A site that mixes greasy side chains, charged groups and exposed backbone poses a double problem: a binder must cover the nonpolar patches while finding partners for the polar groups it takes away from water. Here the site lay on the allosteric domain of the aspartate carbamoyltransferase regulatory chain, and the binder was a nanobody. All structures were computer models, and every effect on binding was predicted from them, not measured.

Target sequence: MLTVDEILNGVVIDHITAGTGLGLYHMMELEKLHDASVALLQNVRSQKSGKKDIIKIEGDVSKLNFDILGYLDPKITITVIENGHIVNKIRPKQPQRLVNVIKCTNPRCVTSIEEGCDHIFTLTPSGRYRCVYCEQEFRVKP

Starting nanobody: DVQLVESGGGLVQPGGSLRLSCAASESISGYLVMAWYRQGPGEQRELVAVISNNGNTNYADSVKGRFTISRDNAKNMVYLLMSNLRPEDTAVYYCNRISNGPWGQGTQVTVSS

A model of the two together, with the target as the first chain:
């Protein structure tokens, strides 16, 4: 297993379902971080699940939207590190409402017909997300 | 960039209470953590309290049991309730998103008899 430098200031996104870390990297738009160092570790040994992916970010994470993690993979934990010390550990919650995180694919929806509409979804009791305009439901897909 | 405006500071007697407020210029619901820091005269800025977007909190040992951080994502507000204040709590208090960001002006808390 290759070694990666420890984080001084940033986050470790841990317990990512193995094989999904690259997709998460792109959905969080991590390639657009110019002032941070990002490492993606794939198929890392996990004592609990056998294999996992890990994303380490050294630098300014203040502009990242982390709500999407609760939508994509509820097993993820986020360890927040400042000055080499863990200052918090978080399990993201599945958000009650998504705005412009996913797009409604119903061609009859107003969001498919009109430009500039926000794509808004609310969480249903079954764990699906329902478009507020056309009421189509979508499952969580990493 | 988000603008963070601290308020609620003042002069208070030892043992007193204050509630600090932090108003954000944009939604804070996407921010993983929000925090309060303080900087006393001639001292380095120190982390006082942290709250995650799901309500998990941590505190510096010097304030544990006396200070309570909270956040109201709907109002874009972060609060620090300070009770049983001591002279060593005298500082400028700042809120921020952990790991970086520009600092606001802060709000002065002075604990003096």
């Amino acid at each position: 297993m290759l070694t990666v430098d420890e984080i001084l200031n940033g986050v470790v996104i841990d317990h990512i379902t193995a094989g999904t870390g690259l997709g998460l990297y792109h959905m969080m738009e991590l390639e657009k971080l110019h002032d941070a160092s990002v490492a993606l570790l794939q198929n890392v040994r996990s004592q609990k699940s056998g294999k996992k992916d890990i994303i380490k970010i050294e630098g300014d994470v203040s502009k990242l939207n982390f709500d999407i993690l609760g939508y994509l993979d509820p097993k993820i934990t986020i360890t927040v590190i400042e000055n080499g010390h863990i200052v918090n550990k978080i399990r993201p919650k599945q958000p009650q409402r998504l705005v412009n995180v996913i797009k409604c694919t119903n061609p009859r929806c107003v969001t498919s017909i009109e430009e500039g509409c926000d794509h808004i979804f609310t969480l249903t009791p079954s764990g699906r997300y329902r478009c507020v305009y056309c009421e189509q439901e979508f499952r969580v897909k990493p | 960039d988000v603008q963070l405006v601290e308020s609620g500071g003042g002069l208070v007697q030892p043992g007193g209470s204050l509630r600090l407020s932090c108003a954000a210029s944009e939604s804070i619901s996407g921010y993983l953590v929000m925090a309060w820091y303080r900087q006393g005269p001639g001292e380095q800025r120190e982390l006082v309290a942290v709250i995650s977007n799901n309500g998990n909190t941590n505190y510096a040992d010097s304030v544990k049991g006396r200070f309570t951080i909270s956040r109201d994502n709907a109002k874009n507000m972060v609060y620090l309730l300070m009770s049983n204040l001591r002279p060593e709590d005298t500082a400028v208090y700042y809120c921020n998103r952990i790991s970086n960001g520009p600092w606001g002006q802060g709000t002065q808390v002075t604990v003096s008899s």

Residues were numbered sequentially along each chain, without an antibody numbering scheme. The starting nanobody, which could not be placed reliably on the target, served as the first lead.

## Round 1: G30A and V33I

Basically, G30A and V33I together pushed predicted binding downward. Each added a little nonpolar bulk to the nanobody's CDR1 loop. With no dependable pose before or after, contacts could not explain the decline, and the starting sequence remained the current lead.

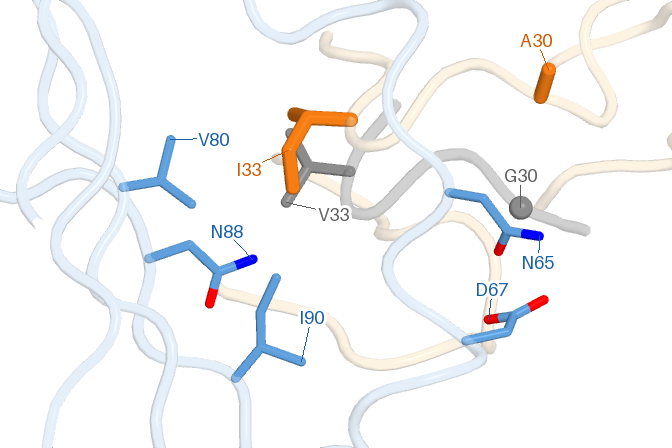
G30A and V33I near target N65, D67, V80, N88 and I90, with old side chains gray, new ones orange and target residues blue. These views use one predicted model apiece and draw its polar contacts as dashes; only those that persist from model to model count as bonds in the text.

## Round 2: S99Y

With S99Y in CDR3, the nanobody was predicted to bind much like the current lead. Tyrosine offered a broad aromatic face where serine had only a small hydroxyl-bearing side chain, but the binding geometry stayed unresolved. The mutation was not kept.

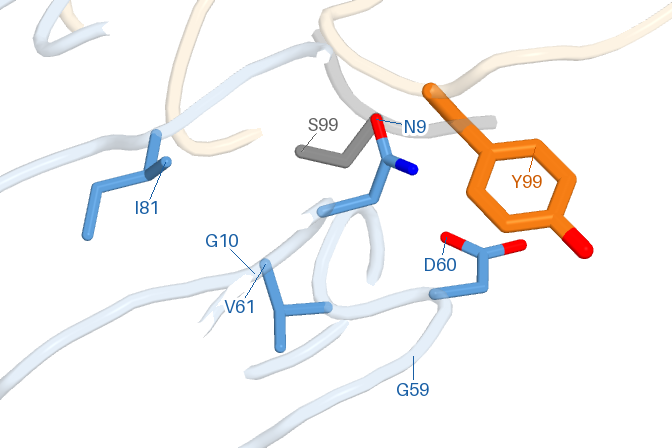
S99Y with target N9, G10, D60, V61 and I81.

## Round 3: V50S and N54Q

The CDR2 pair V50S and N54Q was likely a large improvement in predicted binding. A well-defined pose appeared, in which S50 hydrogen-bonded to target N88 and the backbone of target V87. Q54 lay against target P92 and K93 and hydrogen-bonded to the K93 backbone.

Serine supplied a hydroxyl that valine lacked, and glutamine carried its amide one carbon farther than asparagine. Either could have helped seat the loop. Both went into the new lead.

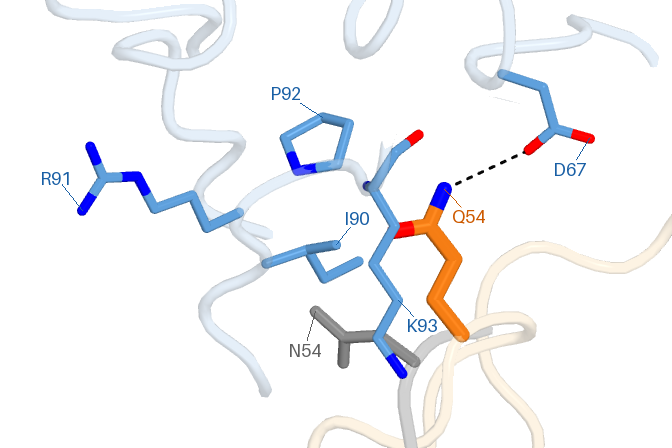
N54Q with target I90, R91, P92 and K93.

## Round 4: I51F

Following I51F in CDR2, the nanobody was expected to bind about as strongly as before. Isoleucine and phenylalanine alike only grazed target N88, so the ring apparently had little to grip. Elsewhere, binder L32 gained packing on target V80 while Q54 lost its packing on target K93. The current lead stood.

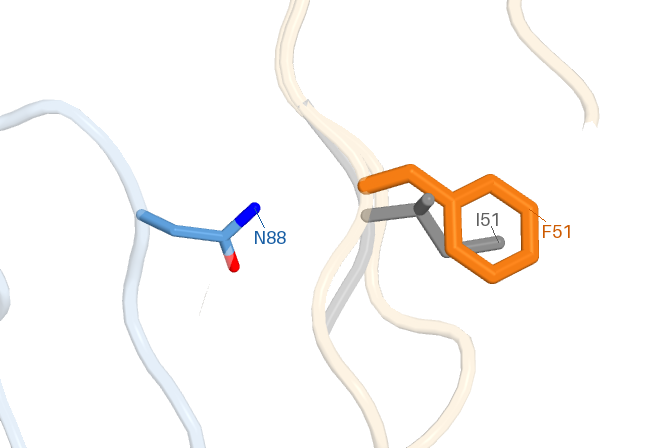
I51F beside target N88.

## Round 5: N56L and N58L

N56L and N58L in CDR2 gave a far worse predicted binder, with no reliable pose. In the current lead, the N56 backbone hydrogen-bonded to target N88, while N58 rested on target V87 and hydrogen-bonded to its backbone. Leucine resembles asparagine in size but has no polar side-chain atoms, so it may have suited this exposed strand poorly. The two effects could not be separated, and both mutations were dropped.

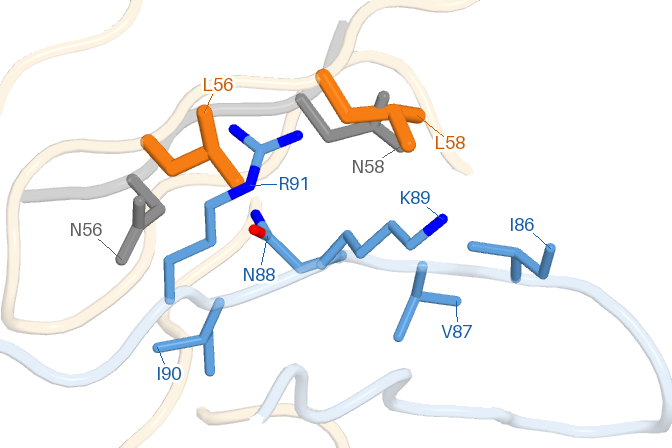
N56L and N58L along target I86 through R91.

## Round 6: Y31P and S99D

Together, Y31P in CDR1 and S99D in CDR3 pushed predicted binding sharply downward. Y31 had brushed target S62, and the S99 backbone had hydrogen-bonded to target E82, but the variant had no settled pose. Proline may have distorted its loop, or aspartate may have been repelled by the acidic target residues E82 and D60. Neither was retained.

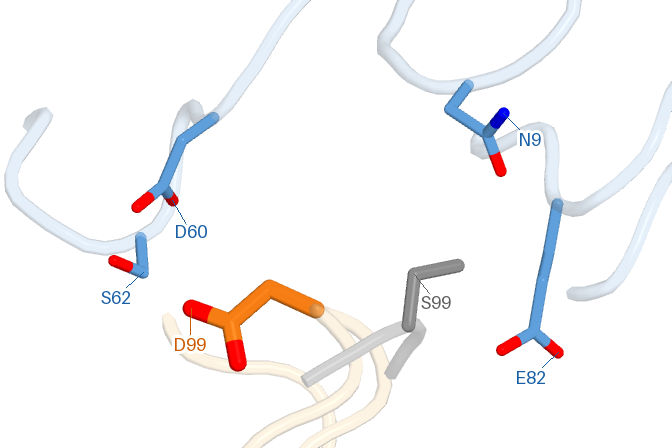
S99D, laid onto the earlier design's pose, with target N9, D60, S62 and E82.

## Round 7: N56S and I98T

Carrying N56S in CDR2 and I98T in CDR3, the nanobody was modelled to bind much like the current lead. S56 preserved the backbone hydrogen bond to target N88 and added packing on target I90. I98 had lain against target V80, E82 and V87, whereas the smaller, more polar threonine only skimmed E82.

Elsewhere, S50 gained packing on target V87 and S99 a hydrogen bond to target N83, while Y37 and Q54 lost packing on target E82 and K93, respectively. Gains and losses may have cancelled, and the lead was unchanged.

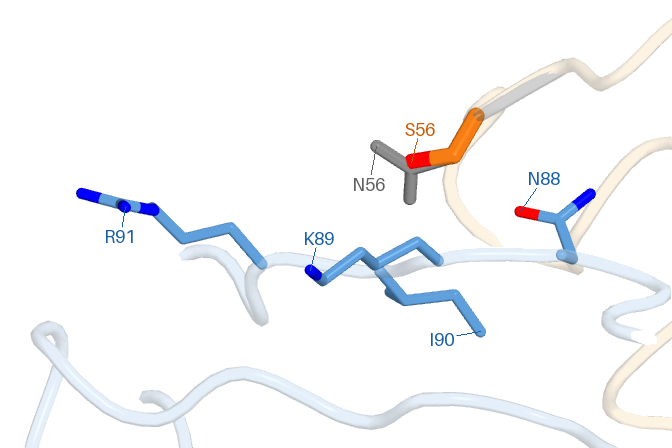
N56S with target N88, K89, I90 and R91.

## Round 8: Q54D and I98V

Q54D in CDR2 with I98V in CDR3 was likely a wash for predicted binding. Valine kept isoleucine's packing on target V80, E82 and V87. The shorter aspartate gave up glutamine's packing and hydrogen bond, making only glancing contact with target I90, R91 and K93, and binder N58 lost its packing on target V87. Glutamine's contacts thus seemed dispensable, hinting that S50 had mattered more in round 3. The pair was not adopted.

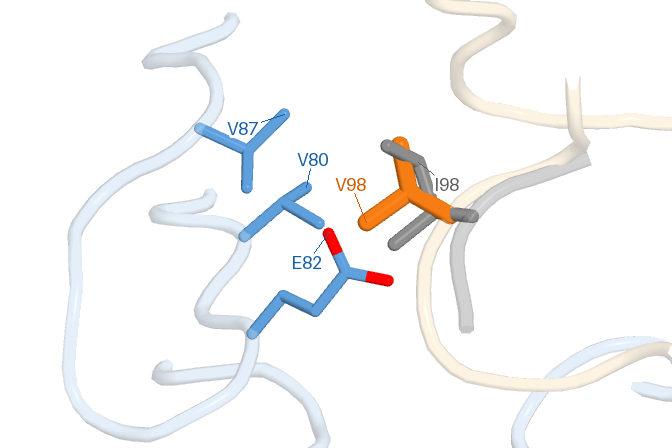
I98V with target V80, E82 and V87.

## Round 9: Y31N and N56L

Following Y31N in CDR1 and N56L in CDR2, the nanobody was predicted to bind far more weakly. The pose became uncertain, leaving no support for position 31's light touch on target S62 or position 56's backbone bond to target N88. Leucine at 56 had now accompanied two steep declines while serine had been tolerated, suggesting a preference for small polar residues. Losing Y31 remained another possible cause. The current lead was kept.

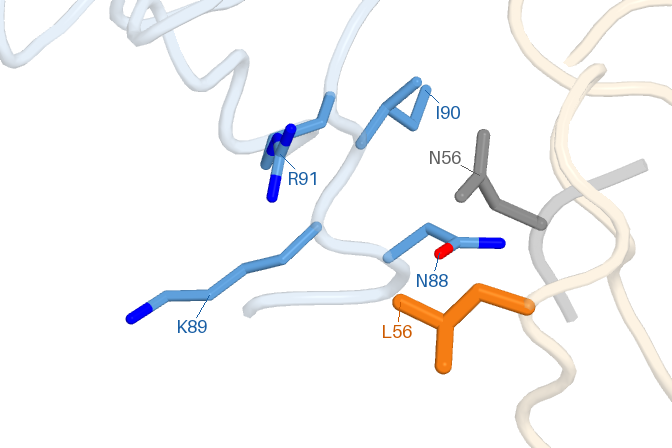
N56L with target N88, K89, I90 and R91.

## Round 10: L32Y and N53I

L32Y in CDR1 and N53I in CDR2 made a much worse predicted binder that could not be positioned with confidence. L32 had nestled against target F66 and I90, a nonpolar patch where tyrosine may have been too long or too polar. N53 had just reached target D67, whose charge would be a poor neighbour for isoleucine. Either could have been responsible, and both were discarded.

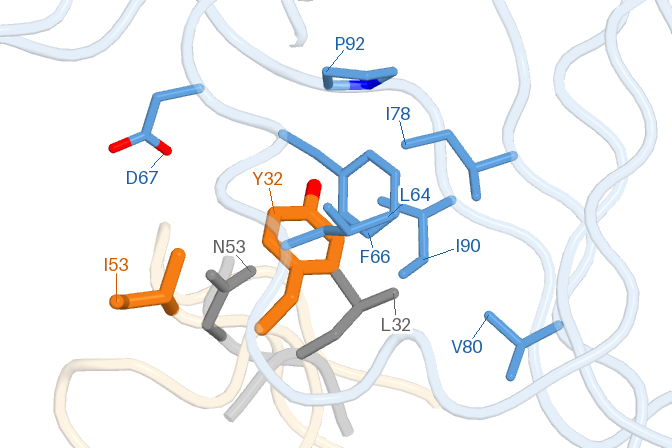
L32Y and N53I with target L64, F66, D67, V80 and I90.

## Round 11: V33F and Q54D

V33F in CDR1 with Q54D in CDR2 drove predicted binding steeply downward and left no dependable pose. V33 had packed against target V80 and N88, and Q54 against target P92 and K93. Because Q54D had been tolerated in round 8, suspicion fell on phenylalanine, whose ring probably overfilled the space that valine occupied. The lead did not change.

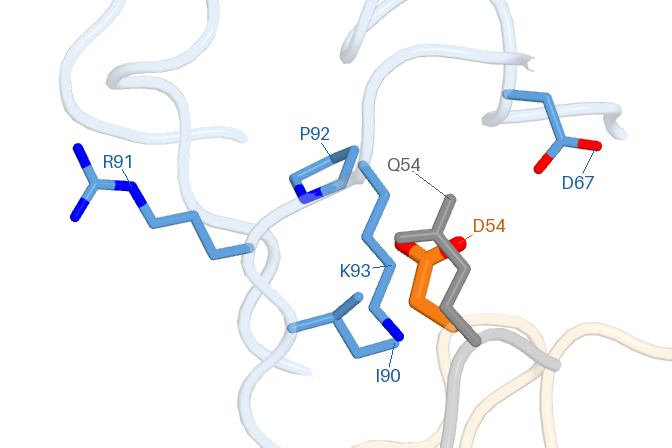
Q54D, laid onto the earlier design's pose, with target D67, I90, P92 and K93.

## Round 12: G30N and S99Y

With G30N in CDR1 and S99Y in CDR3, the nanobody was predicted to bind more tightly. Position 30 merely traded a faint contact with target L64 for one with target S62. Y99 kept serine's backbone hydrogen bond to target E82, packed against target N9, G10 and E82, and hydrogen-bonded to the target backbone at G10 and I81. Binder Q54 lost its packing on target K93.

The contacts pointed to tyrosine, though a contribution from N30 could not be excluded. S99Y had made no difference in round 2, perhaps because it first needed a seated nanobody. Both mutations entered the lead.

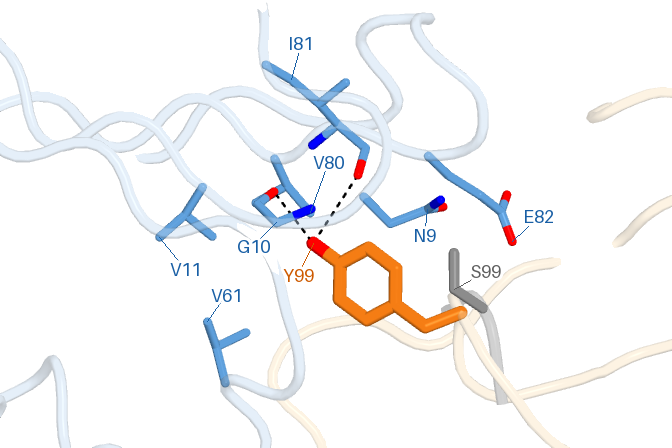
S99Y with target N9, G10, V61, I81 and E82.

## Round 13: V33I and N58D

V33I in CDR1 with N58D in CDR2 was likely neutral for predicted binding. Isoleucine matched valine's packing on target V80 and N88. D58 still rested on target V87 but lost the hydrogen bond to its backbone, consistent with a carboxylate's inability to donate one. Possibly in compensation, Y31 gained packing on target S62 and K63, and the L32 backbone hydrogen-bonded to that of S62. Neither mutation was carried forward.

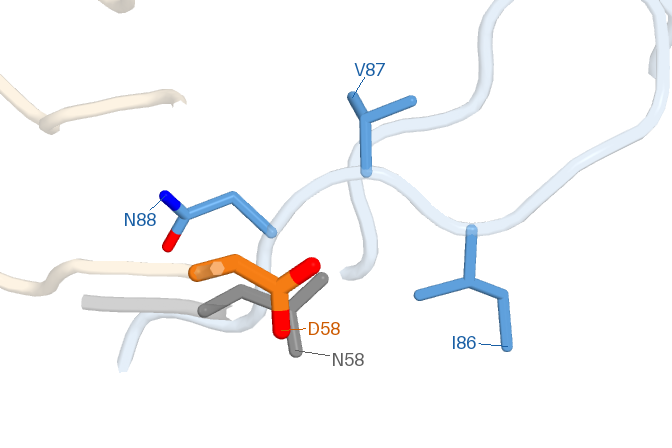
N58D with target I86, V87 and N88.

## Round 14: N58Q and I98H

Following N58Q in CDR2 and I98H in CDR3, the nanobody was expected to bind far more weakly. The longer Q58 lost asparagine's hydrogen bond and packing at target V87, only skirting the strand from I86 to K89. H98 kept contact with target E82 but not V87.

Next door, Y99 lost its packing on target G10 and its hydrogen bonds to the G10 and I81 backbones, although Q54 regained packing on target K93. Histidine may have nudged the tyrosine out of place, but the mutations were not tested separately. The current lead stayed.

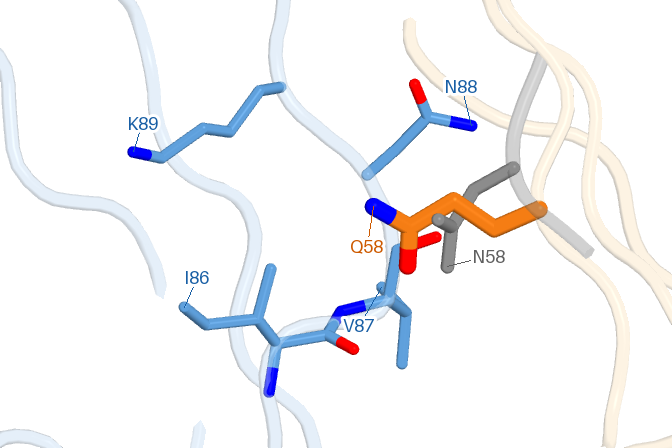
N58Q with target I86, V87, N88 and K89.

## Round 15: L32I

L32I in CDR1 gave a better predicted binder. Leucine had packed on target F66 and I90. Isoleucine kept F66, exchanged I90 for target V80 and S62, and formed a backbone-to-backbone hydrogen bond with S62. Nearby, binder Y31 settled against target S62 and K63, and binder E26 formed a salt bridge with K63.

The two side chains are isomers, so shape was the probable cause: branching closer to the backbone may have helped the loop lie against the target. This lone mutation was kept.

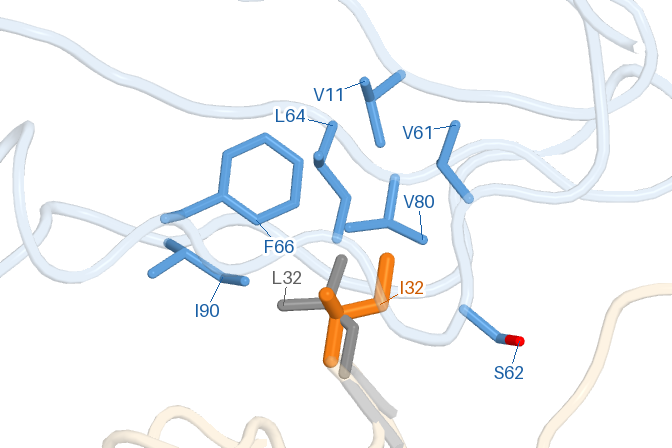
L32I with target S62, L64, F66, V80 and I90.

## The resulting design

The best design combined G30N, L32I, V50S, N54Q and S99Y. It had a confidently modelled interface and was predicted to bind far better than the starting nanobody.

Final nanobody: DVQLVESGGGLVQPGGSLRLSCAASESISNYIVMAWYRQGPGEQRELVASISNQGNTNYADSVKGRFTISRDNAKNMVYLLMSNLRPEDTAVYYCNRIYNGPWGQGTQVTVSS

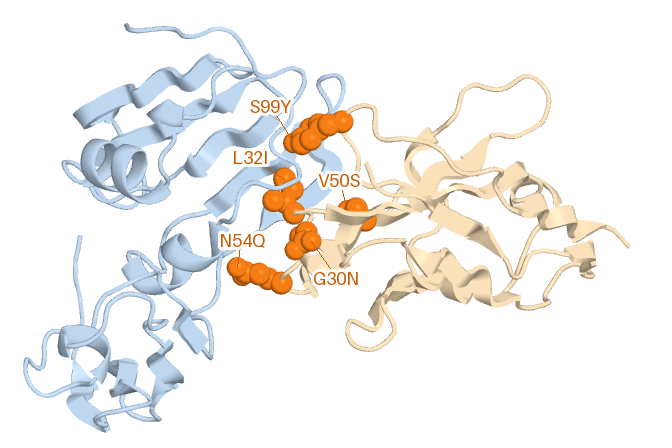
The final complex, with the target pale blue, the binder pale orange and side chains differing from the start as orange spheres.

Along the target strand around V87 and N88, the predictions favored compact polar binder residues: serine at 50, asparagine or serine at 56, and asparagine or aspartate at 58. Over the target's nonpolar F66 and V80, they favored modest aliphatic side chains, with isoleucine at 32 and valine or isoleucine at 33. Tyrosine at 99 suited the region around target G10, I81 and E82, offering both packing and hydrogen bonds to exposed backbone. Binder E26 and R97 formed salt bridges with target K63 and D60, and framework Y37 and L47 met target E82 and V87, though none of these was varied. Positions 51 and 54 appeared more forgiving.

The predictions argued against aromatic rings at 32 or 33, leucine at 56 or 58, glutamine at 58, histidine at 98, aspartate at 99, isoleucine at 53, and proline or asparagine at 31. Each warning came from a paired mutation, so none was established on its own.